Side-chain changes in a nanobody against the UPF0235 protein AJ81_00340

The target was the UPF0235 protein AJ81_00340 from Thermotogaceae, or possibly one domain of it.

Target sequence: MARVRIKVNPGARHESIEVMGDGTIKVGVTAPAVEGKANDAVCELLAKRLSLRKSDVKIVAGKTSKLKQMELPLSLEEIYRRLNRPPESRVVK

The binder was a nanobody (VHH) of 116 residues, with the binding loops CDR1, CDR2 and CDR3.

Starting sequence: QLQLVESGGGLVQAGGSMRLSCAASGTFDIFDMGWHRQAPGKQRELVAKIIYTKPFYDDSVKGRFTISRDNTKNTVYLQMNSLKVEDTAVYYCAALVSLFDPRTYWGQGTQVTVSS

The predicted pose of the binder on its target:
Amino acid sequence: MARVRIKVNPGARHESIEVMGDGTIKVGVTAPAVEGKANDAVCELLAKRLSLRKSDVKIVAGKTSKLKQMELPLSLEEIYRRLNRPPESRVVK
Amino acid sequence: QLQLVESGGGLVQAGGSMRLSCAASGTFDIFDMGWHRQAPGKQRELVAKIIYTKPFYDDSVKGRFTISRDNTKNTVYLQMNSLKVEDTAVYYCAALVSLFDPRTYWGQGTQVTVSS
């Protein structure tokens, strides 16, 4: 289990995940800035990106804040290694 | 506790190259490692850092400097190419062990002097 810092940008034009220089994971979601919807979209996007089940991705602090902490069933090294890989897009045309 | 040992500094001509090394003692899983520099009369500034495998560079060194990390030795390297006089500074190794405890560990610094 490891804990990471997330910054959420709700209502974005595109979904996005970017690692910032301080290690914060900036997550853009198209879901509106209605607390439950944006949080659900973030968990769903991160679970997909990290090849985890959605139930394994938990917001543990900052549920009402754009700055959140999440707990993941991976080591920090594995989390950031997976975020550094290109998205699985070999079939994109 | 965590100690950082820099090596590789010295005098080099403009246009030349130099490689800095920094080894971390201890058994910590180190979140990021990197280099800062401080020129005379200036504030210490980030040059480059690496979060596990992802590098980050100050714009002034992009394309000239390359940071790399040996995951098996807790060692970080800074390859400096096409050196300029304005790169003259004391270079400090830095490490952050924990995302949620922002305590940064610093080396003692190594002088890099670029002569024209």
């Amino acid at each position: 289990m490891a804990r990471v810092r997330i910054k959420v940008n709700p209502g974005a034009r595109h979904e996005s995940i970017e690692v910032m220089g301080d290690g914060t994971i900036k997550v853009g979601v198209t879901a509106p800035a209605v607390e439950g919807k944006a949080n659900d979209a973030v968990c769903e996007l991160l679970a997909k990106r990290l090849s985890l089940r959605k139930s394994d991705v938990k917001i543990v602090a900052g549920k009402t804040s754009k700055l959140k902490q999440m707990e993941l069933p991976l080591s920090l090294e594995e989390i950031y290694r997976r975020l550094n890989r290109p998205p699985e897009s070999r079939v994109v045309k | 506790q965590l100690q950082l040992v820099e090596s590789g500094g010295g005098l080099v001509q403009a246009g030349g190259s130099m490689r800095l090394s920094c080894a971390a003692s201890g058994t910590f899983d180190i979140f990021d490692m990197g280099w800062h520099r401080q020129a005379p009369g200036k504030q210490r500034e980030l040059v480059a850092k690496i979060i596990y495998t992802k590098p980050f560079y100050d714009d002034s060194v992009k394309g000239r400097f390359t940071i790399s990390r040996d995951n098996t030795k807790n060692t970080v390297y800074l390859q400096m190419n096409s050196l300029k006089v304005e790169d003259t500074a004391v270079y400090y190794c830095a490490a952050l062990v924990s995302l949620f405890d922002p305590r940064t560990y610093w080396g003692q610094g190594t002088q890099v002097t670029v002569s024209s």

Residues are numbered sequentially along each chain, without an antibody numbering scheme. All structures and outcomes described here were predicted by a structural model and, however plausible, have not been verified by experiment.

The site on the target combined strand residues (Arg3, Val4, Arg5, Val19, Met20, Gly23 and Gln69), a short loop (Gly21 and Asp22) and a helical face (Leu76, Glu77, Tyr80, Arg81 and Asn84). At the start, CDR1 lay near Gly23 and the helix, CDR2 spanned the helix and the stretch from Val19 to Gly21, and CDR3 rested on the strand from Arg3 to Arg5.

Trial 1 made the change F56L in CDR2, where the binder's Phe56 lay against Val19, Met20 and Gly21 of the target. The variant was predicted to bind far more weakly than the starting design and was dropped. It could not be placed reliably on the target. Leucine is hydrophobic too, but its smaller, branched side chain probably could not cover this stretch as a flat ring did.

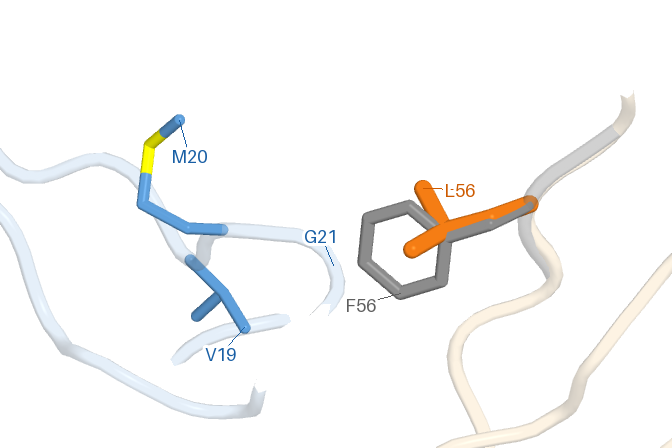
F56L overlaid on the earlier design's pose, with the old side chain in gray, the new one in orange, and target residues Val19, Met20 and Gly21 in blue. The close-ups each come from a single predicted structure, whose polar contacts are dashed; the discussion ignores those that don't recur across predictions.

Trial 2 tested I51V, shortening a CDR2 side chain that touched the target's Tyr80. This change was expected to hurt badly, so the starting design remained in place. No dependable binding geometry emerged. Valine is only one carbon smaller than isoleucine, which suggests that the fit against Tyr80 depended on the full reach of the side chain.

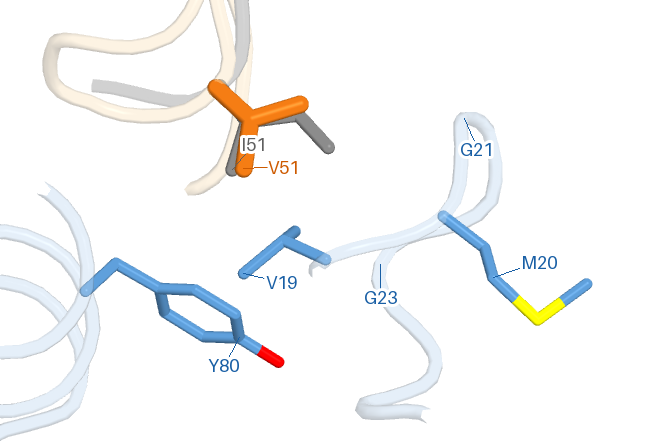
I51V with target residues Val19, Met20, Gly21, Gly23 and Tyr80.

In trial 3, F100D replaced a CDR3 ring that rested on the target's Arg3, Val4, Arg5 and Gln69. Predicted binding was much weaker, and the change was discarded. The model found no convincing placement for the variant. An acid might seem a natural partner for nearby arginines, but arginine also offers a long carbon stem and a flat end group for a ring to lie on. Aspartate probably gave up that packing while being costly to remove from water.

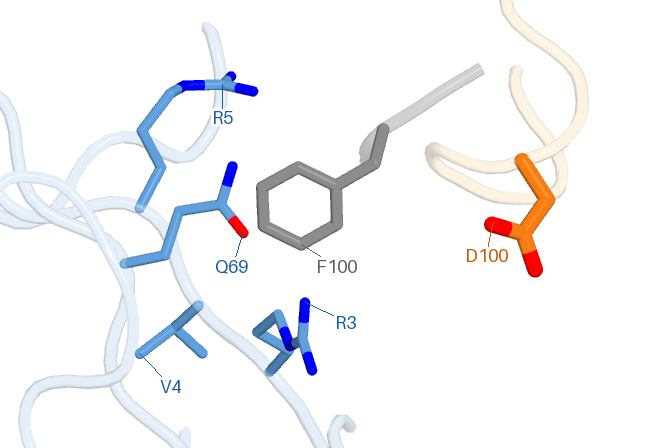
F100D overlaid on the earlier pose, with target residues Arg3, Val4, Arg5 and Gln69.

Trial 4 introduced L96R in CDR3, where the binder's Leu96 had no consistent contact with the target. The variant was predicted to bind more tightly and became the best design so far. Arg96 formed a hydrogen bond to the backbone of the target's Asp22, and the binder's Leu99 gained contact with the target's Gly23. Arginine's length and hydrogen-bond donors probably let it tether CDR3 to the target loop, outweighing any repulsion from the target's nearby Arg5.

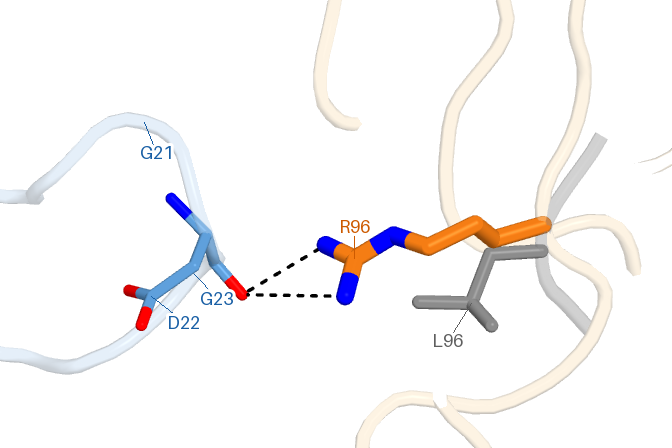
L96R with target residues Gly21, Asp22 and Gly23.

Trial 5 changed the same position again with R96Y, replacing the arginine that reached the target's Asp22 backbone and sat near its Arg5. The change was expected to hurt severely, and Arg96 stayed. The variant had no trustworthy bound position. Tyrosine removed the like charge and can donate a hydrogen bond, but its stiff ring may have been unable to bring the hydroxyl to the same spot.

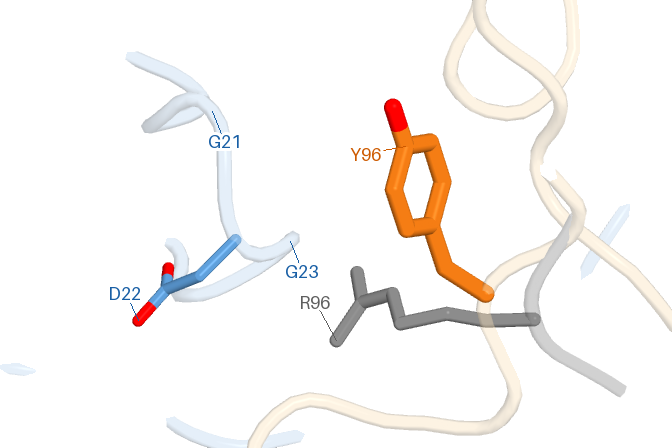
R96Y overlaid on the earlier pose, with target residues Gly21, Asp22 and Gly23.

With F56G, trial 6 removed the binder side chain that covered the target's Val19, Met20 and Gly21. The prediction was for far weaker binding than the best design so far, which was retained. The model could not settle on a complex. Glycine probably left this patch uncovered and may also have made the surrounding backbone more flexible.

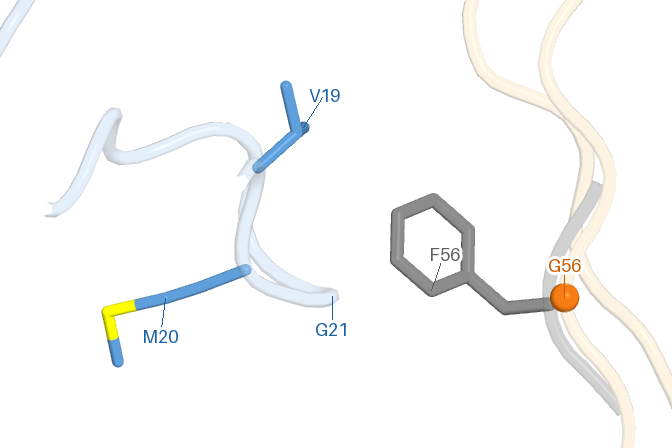
F56G overlaid on the earlier pose, with target residues Val19, Met20 and Gly21.

Trial 7 used F56W to enlarge the ring lying on that same target stretch, Val19 to Gly21. This variant was predicted to bind much more weakly and was set aside. Its position on the target was uncertain. Aromatic character alone was apparently not enough, and the bulkier indole may not have fitted a space that suited phenylalanine.

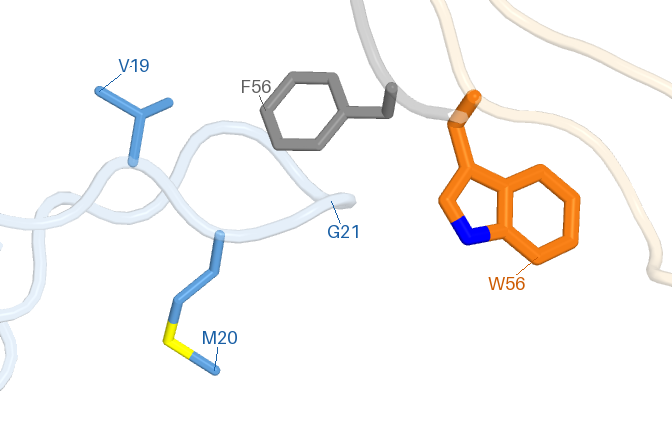
F56W with target residues Val19, Met20 and Gly21.

Trial 8 made the same substitution in CDR3, F100W, where the ring met the target's Arg3, Val4, Arg5 and Gln69. The change was expected to help and was carried forward with L96R. Trp100 kept all of those contacts and added a hydrogen bond to the backbone of Arg3. Tryptophan offers a broader face and a ring NH that phenylalanine lacks, which probably explained the gain. Elsewhere, the binder's Asp29 moved back near the target's Glu77, a pairing of like charges also seen at the start.

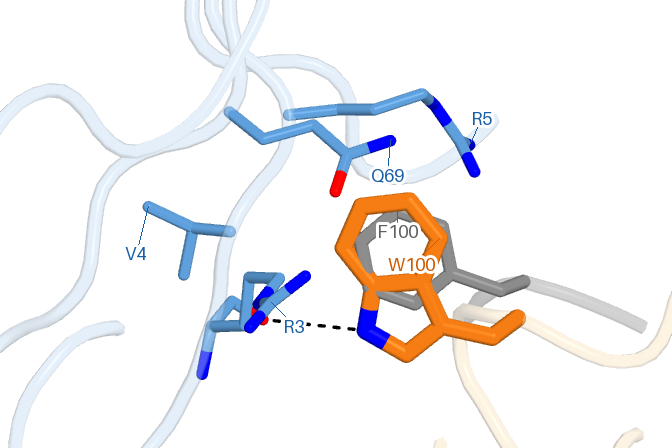
F100W with target residues Arg3, Val4, Arg5 and Gln69.

Trial 9 altered the neighboring residue with L99Y. The binder's Leu99 sat among the target's Val4, Arg5, Gly23 and Leu76, and its backbone hydrogen-bonded to Arg5. Binding was predicted to weaken, so leucine was kept. Tyr99 still touched Val4, Arg5 and Leu76, made a hydrogen bond to the Arg5 backbone and reached Tyr80, but it lost Gly23. The longer, more polar side chain probably fitted less snugly between strand and helix.

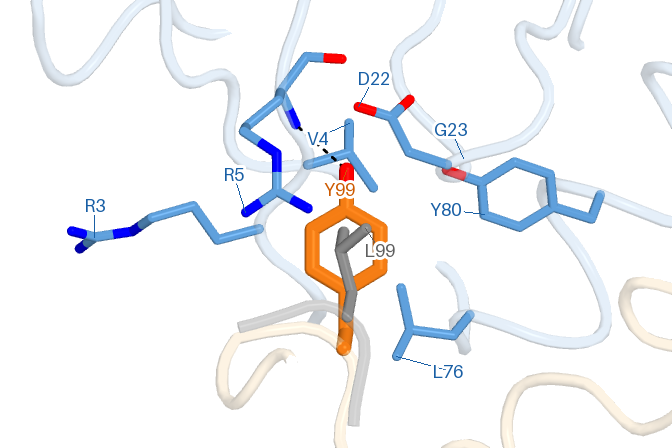
L99Y with target residues including Val4, Arg5, Gly23, Leu76 and Tyr80.

Trial 10 applied R96Y to the design that now carried Trp100. Arg96 still bonded to the backbone of the target's Asp22 and lay close to its Arg5. Far weaker binding was predicted, and the change was not kept. As in trial 5, no reliable complex emerged, so Trp100 apparently could not compensate for tyrosine at this position.

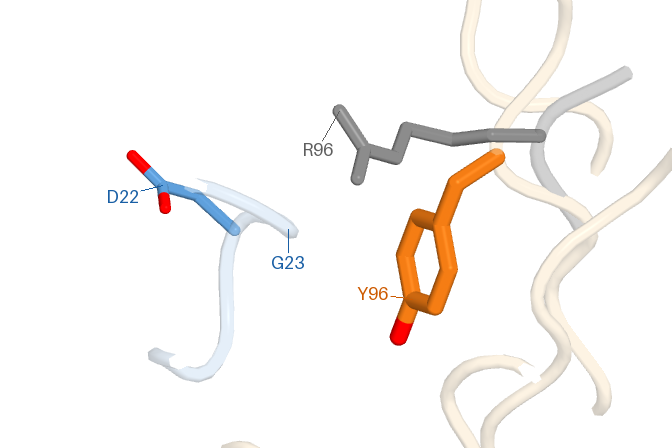
R96Y overlaid on the earlier pose, with target residues Asp22 and Gly23.

In trial 11, R96S put a small polar residue in place of the arginine that contacted the target's Asp22 backbone. It was expected to hurt greatly, leaving the best design so far unchanged. The model gave no clear bound arrangement. Serine can donate a hydrogen bond, but it was probably too short to span the gap to the target loop.

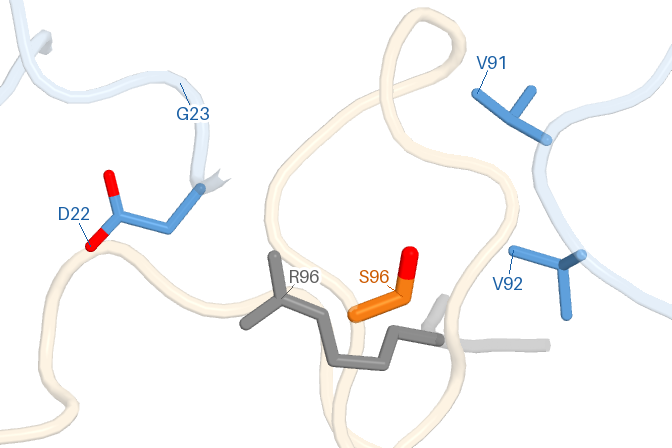
R96S with target residues Asp22, Gly23, Val91 and Val92.

Trial 12 brought serine to CDR2 with F56S, at the ring that packed against the target's Val19, Met20 and Gly21. The variant was predicted to bind far more weakly, and Phe56 was retained. No placement was well supported. A small hydroxyl side chain presumably offered too little nonpolar surface for this patch.

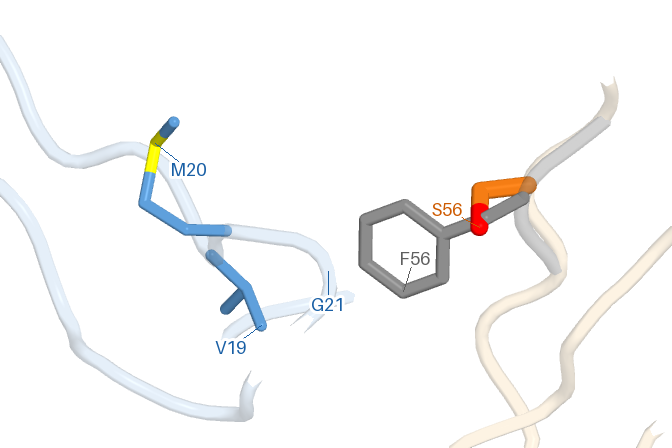
F56S overlaid on the earlier pose, with target residues Val19, Met20 and Gly21.

Trial 13 made the change T104L in CDR3, where the binder's Thr104 had no persistent contact with the target. Tighter binding was predicted, and the change joined L96R + F100W in the best design so far. Leu104 made no lasting target contact either, so the contacts did not explain the result. An indirect effect on the shape of CDR3 is one possibility.

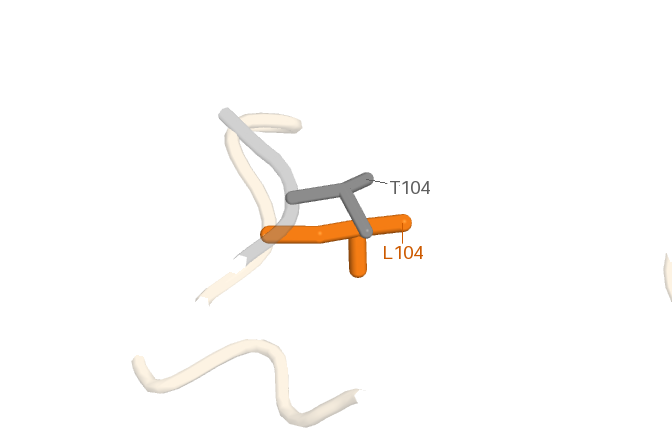
T104L, with no target residue close enough to be drawn.

Trial 14 turned to CDR1 with F31D, replacing a ring that lay against the target's Gly23 and Tyr80. This change was expected to hurt and was not carried forward. Asp31 only grazed the target's Leu76. The binder's Leu99 picked up contact with Tyr80, but hydrogen bonds were lost from the binder's Thr53 to the target's Asn84 and from the binder's Arg96 to the target's Asp22 backbone. Those losses in other loops suggest that Phe31 helped set how the whole nanobody sat.

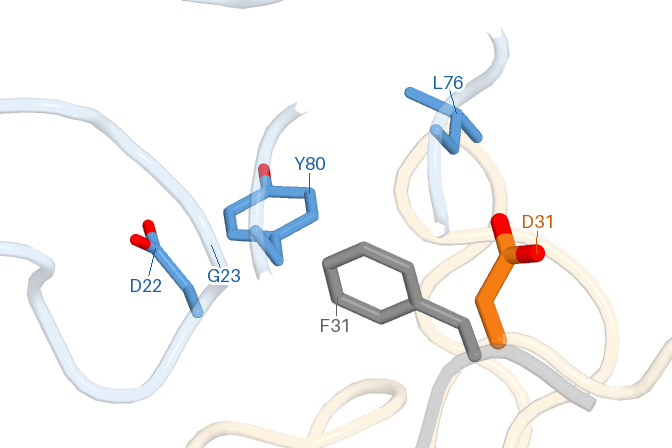
F31D with target residues Asp22, Gly23, Leu76 and Tyr80.

Trial 15 tested F56S with Leu104 present, while Phe56 still covered the target's Val19, Met20 and Gly21. Predicted binding fell sharply, and the best design so far stood. The variant could not be positioned with any certainty, as in trial 12. The gain from Leu104 apparently did not remove the need for this ring.

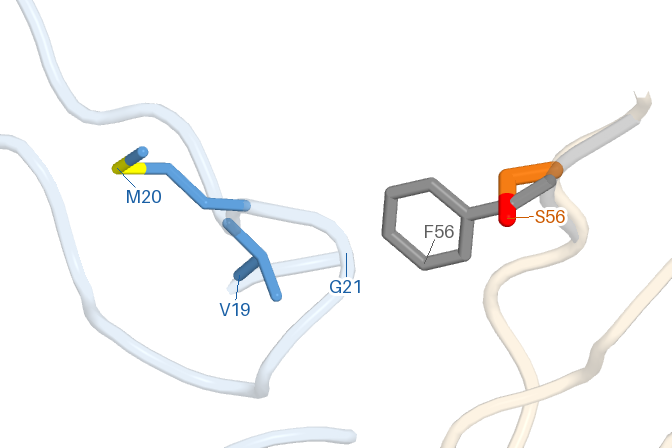
F56S laid onto the earlier pose beside target residues Val19, Met20 and Gly21.

Trial 16 restored a starting residue with R96L, removing the arginine that bonded to the target's Asp22 backbone and lay near its Arg5. The variant was predicted to bind much more weakly and was dropped. It had no credible bound position, although the starting design had been placed on the target with Leu96. Leucine's side chain cannot form the hydrogen bond, which probably contributed, but the contacts did not explain why the effect was so large in this later design.

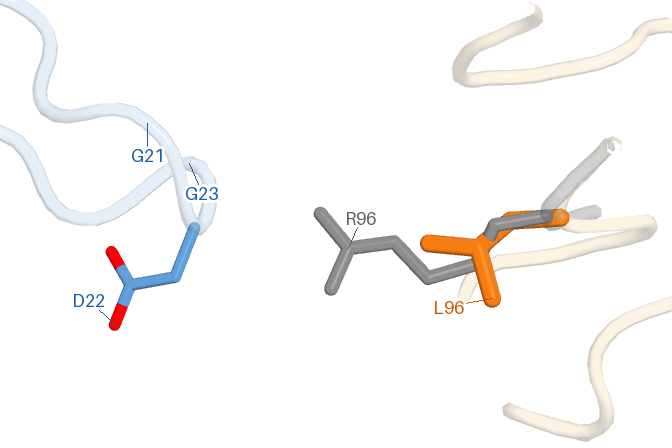
R96L overlaid on the earlier pose, with target residues Gly21, Asp22 and Gly23.

The best design overall was that of trial 13, L96R + F100W + T104L. It was predicted to bind far more tightly than the start, with moderate confidence in the modelled interface. That interface also included a salt bridge from the binder's framework residue Lys73 to the target's Glu77, which could not be traced to a particular change.

Final sequence: QLQLVESGGGLVQAGGSMRLSCAASGTFDIFDMGWHRQAPGKQRELVAKIIYTKPFYDDSVKGRFTISRDNTKNTVYLQMNSLKVEDTAVYYCAARVSLWDPRLYWGQGTQVTVSS

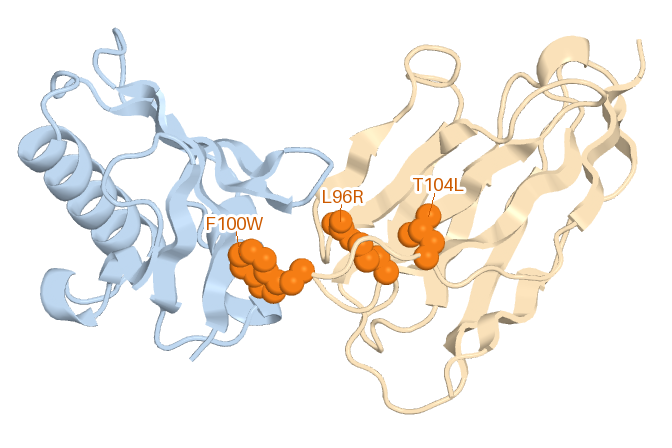
The final complex, with the target in pale blue, the binder in pale orange and the side chains that differ from the start as orange spheres.

Against this target, the predictions favored closely fitted hydrophobic side chains together with hydrogen bonds to the target's backbone. In CDR1 and CDR2, they favored Phe31 against the target's Gly23 and Tyr80, Ile51 against Tyr80, and Phe56 over Val19 to Gly21. In CDR3, they favored Arg96 as a long donor reaching the target's Asp22 backbone, Leu99 between strand and helix, and Trp100 as a broad ring that also bonded to the target's Arg3 backbone. Leu104 was preferred to threonine for reasons that remained unclear. The binder's Lys49, Tyr52, Thr53 and Lys54 also made contacts but were never varied.

The predictions disfavored aspartate in place of the rings at binder positions 31 and 100, a shorter side chain at 51, tyrosine at 99, and tyrosine, serine or leucine at 96. At position 56, every replacement tried, smaller or larger, was expected to hurt greatly, so a bigger ring was favored only where the local surface appeared to suit it.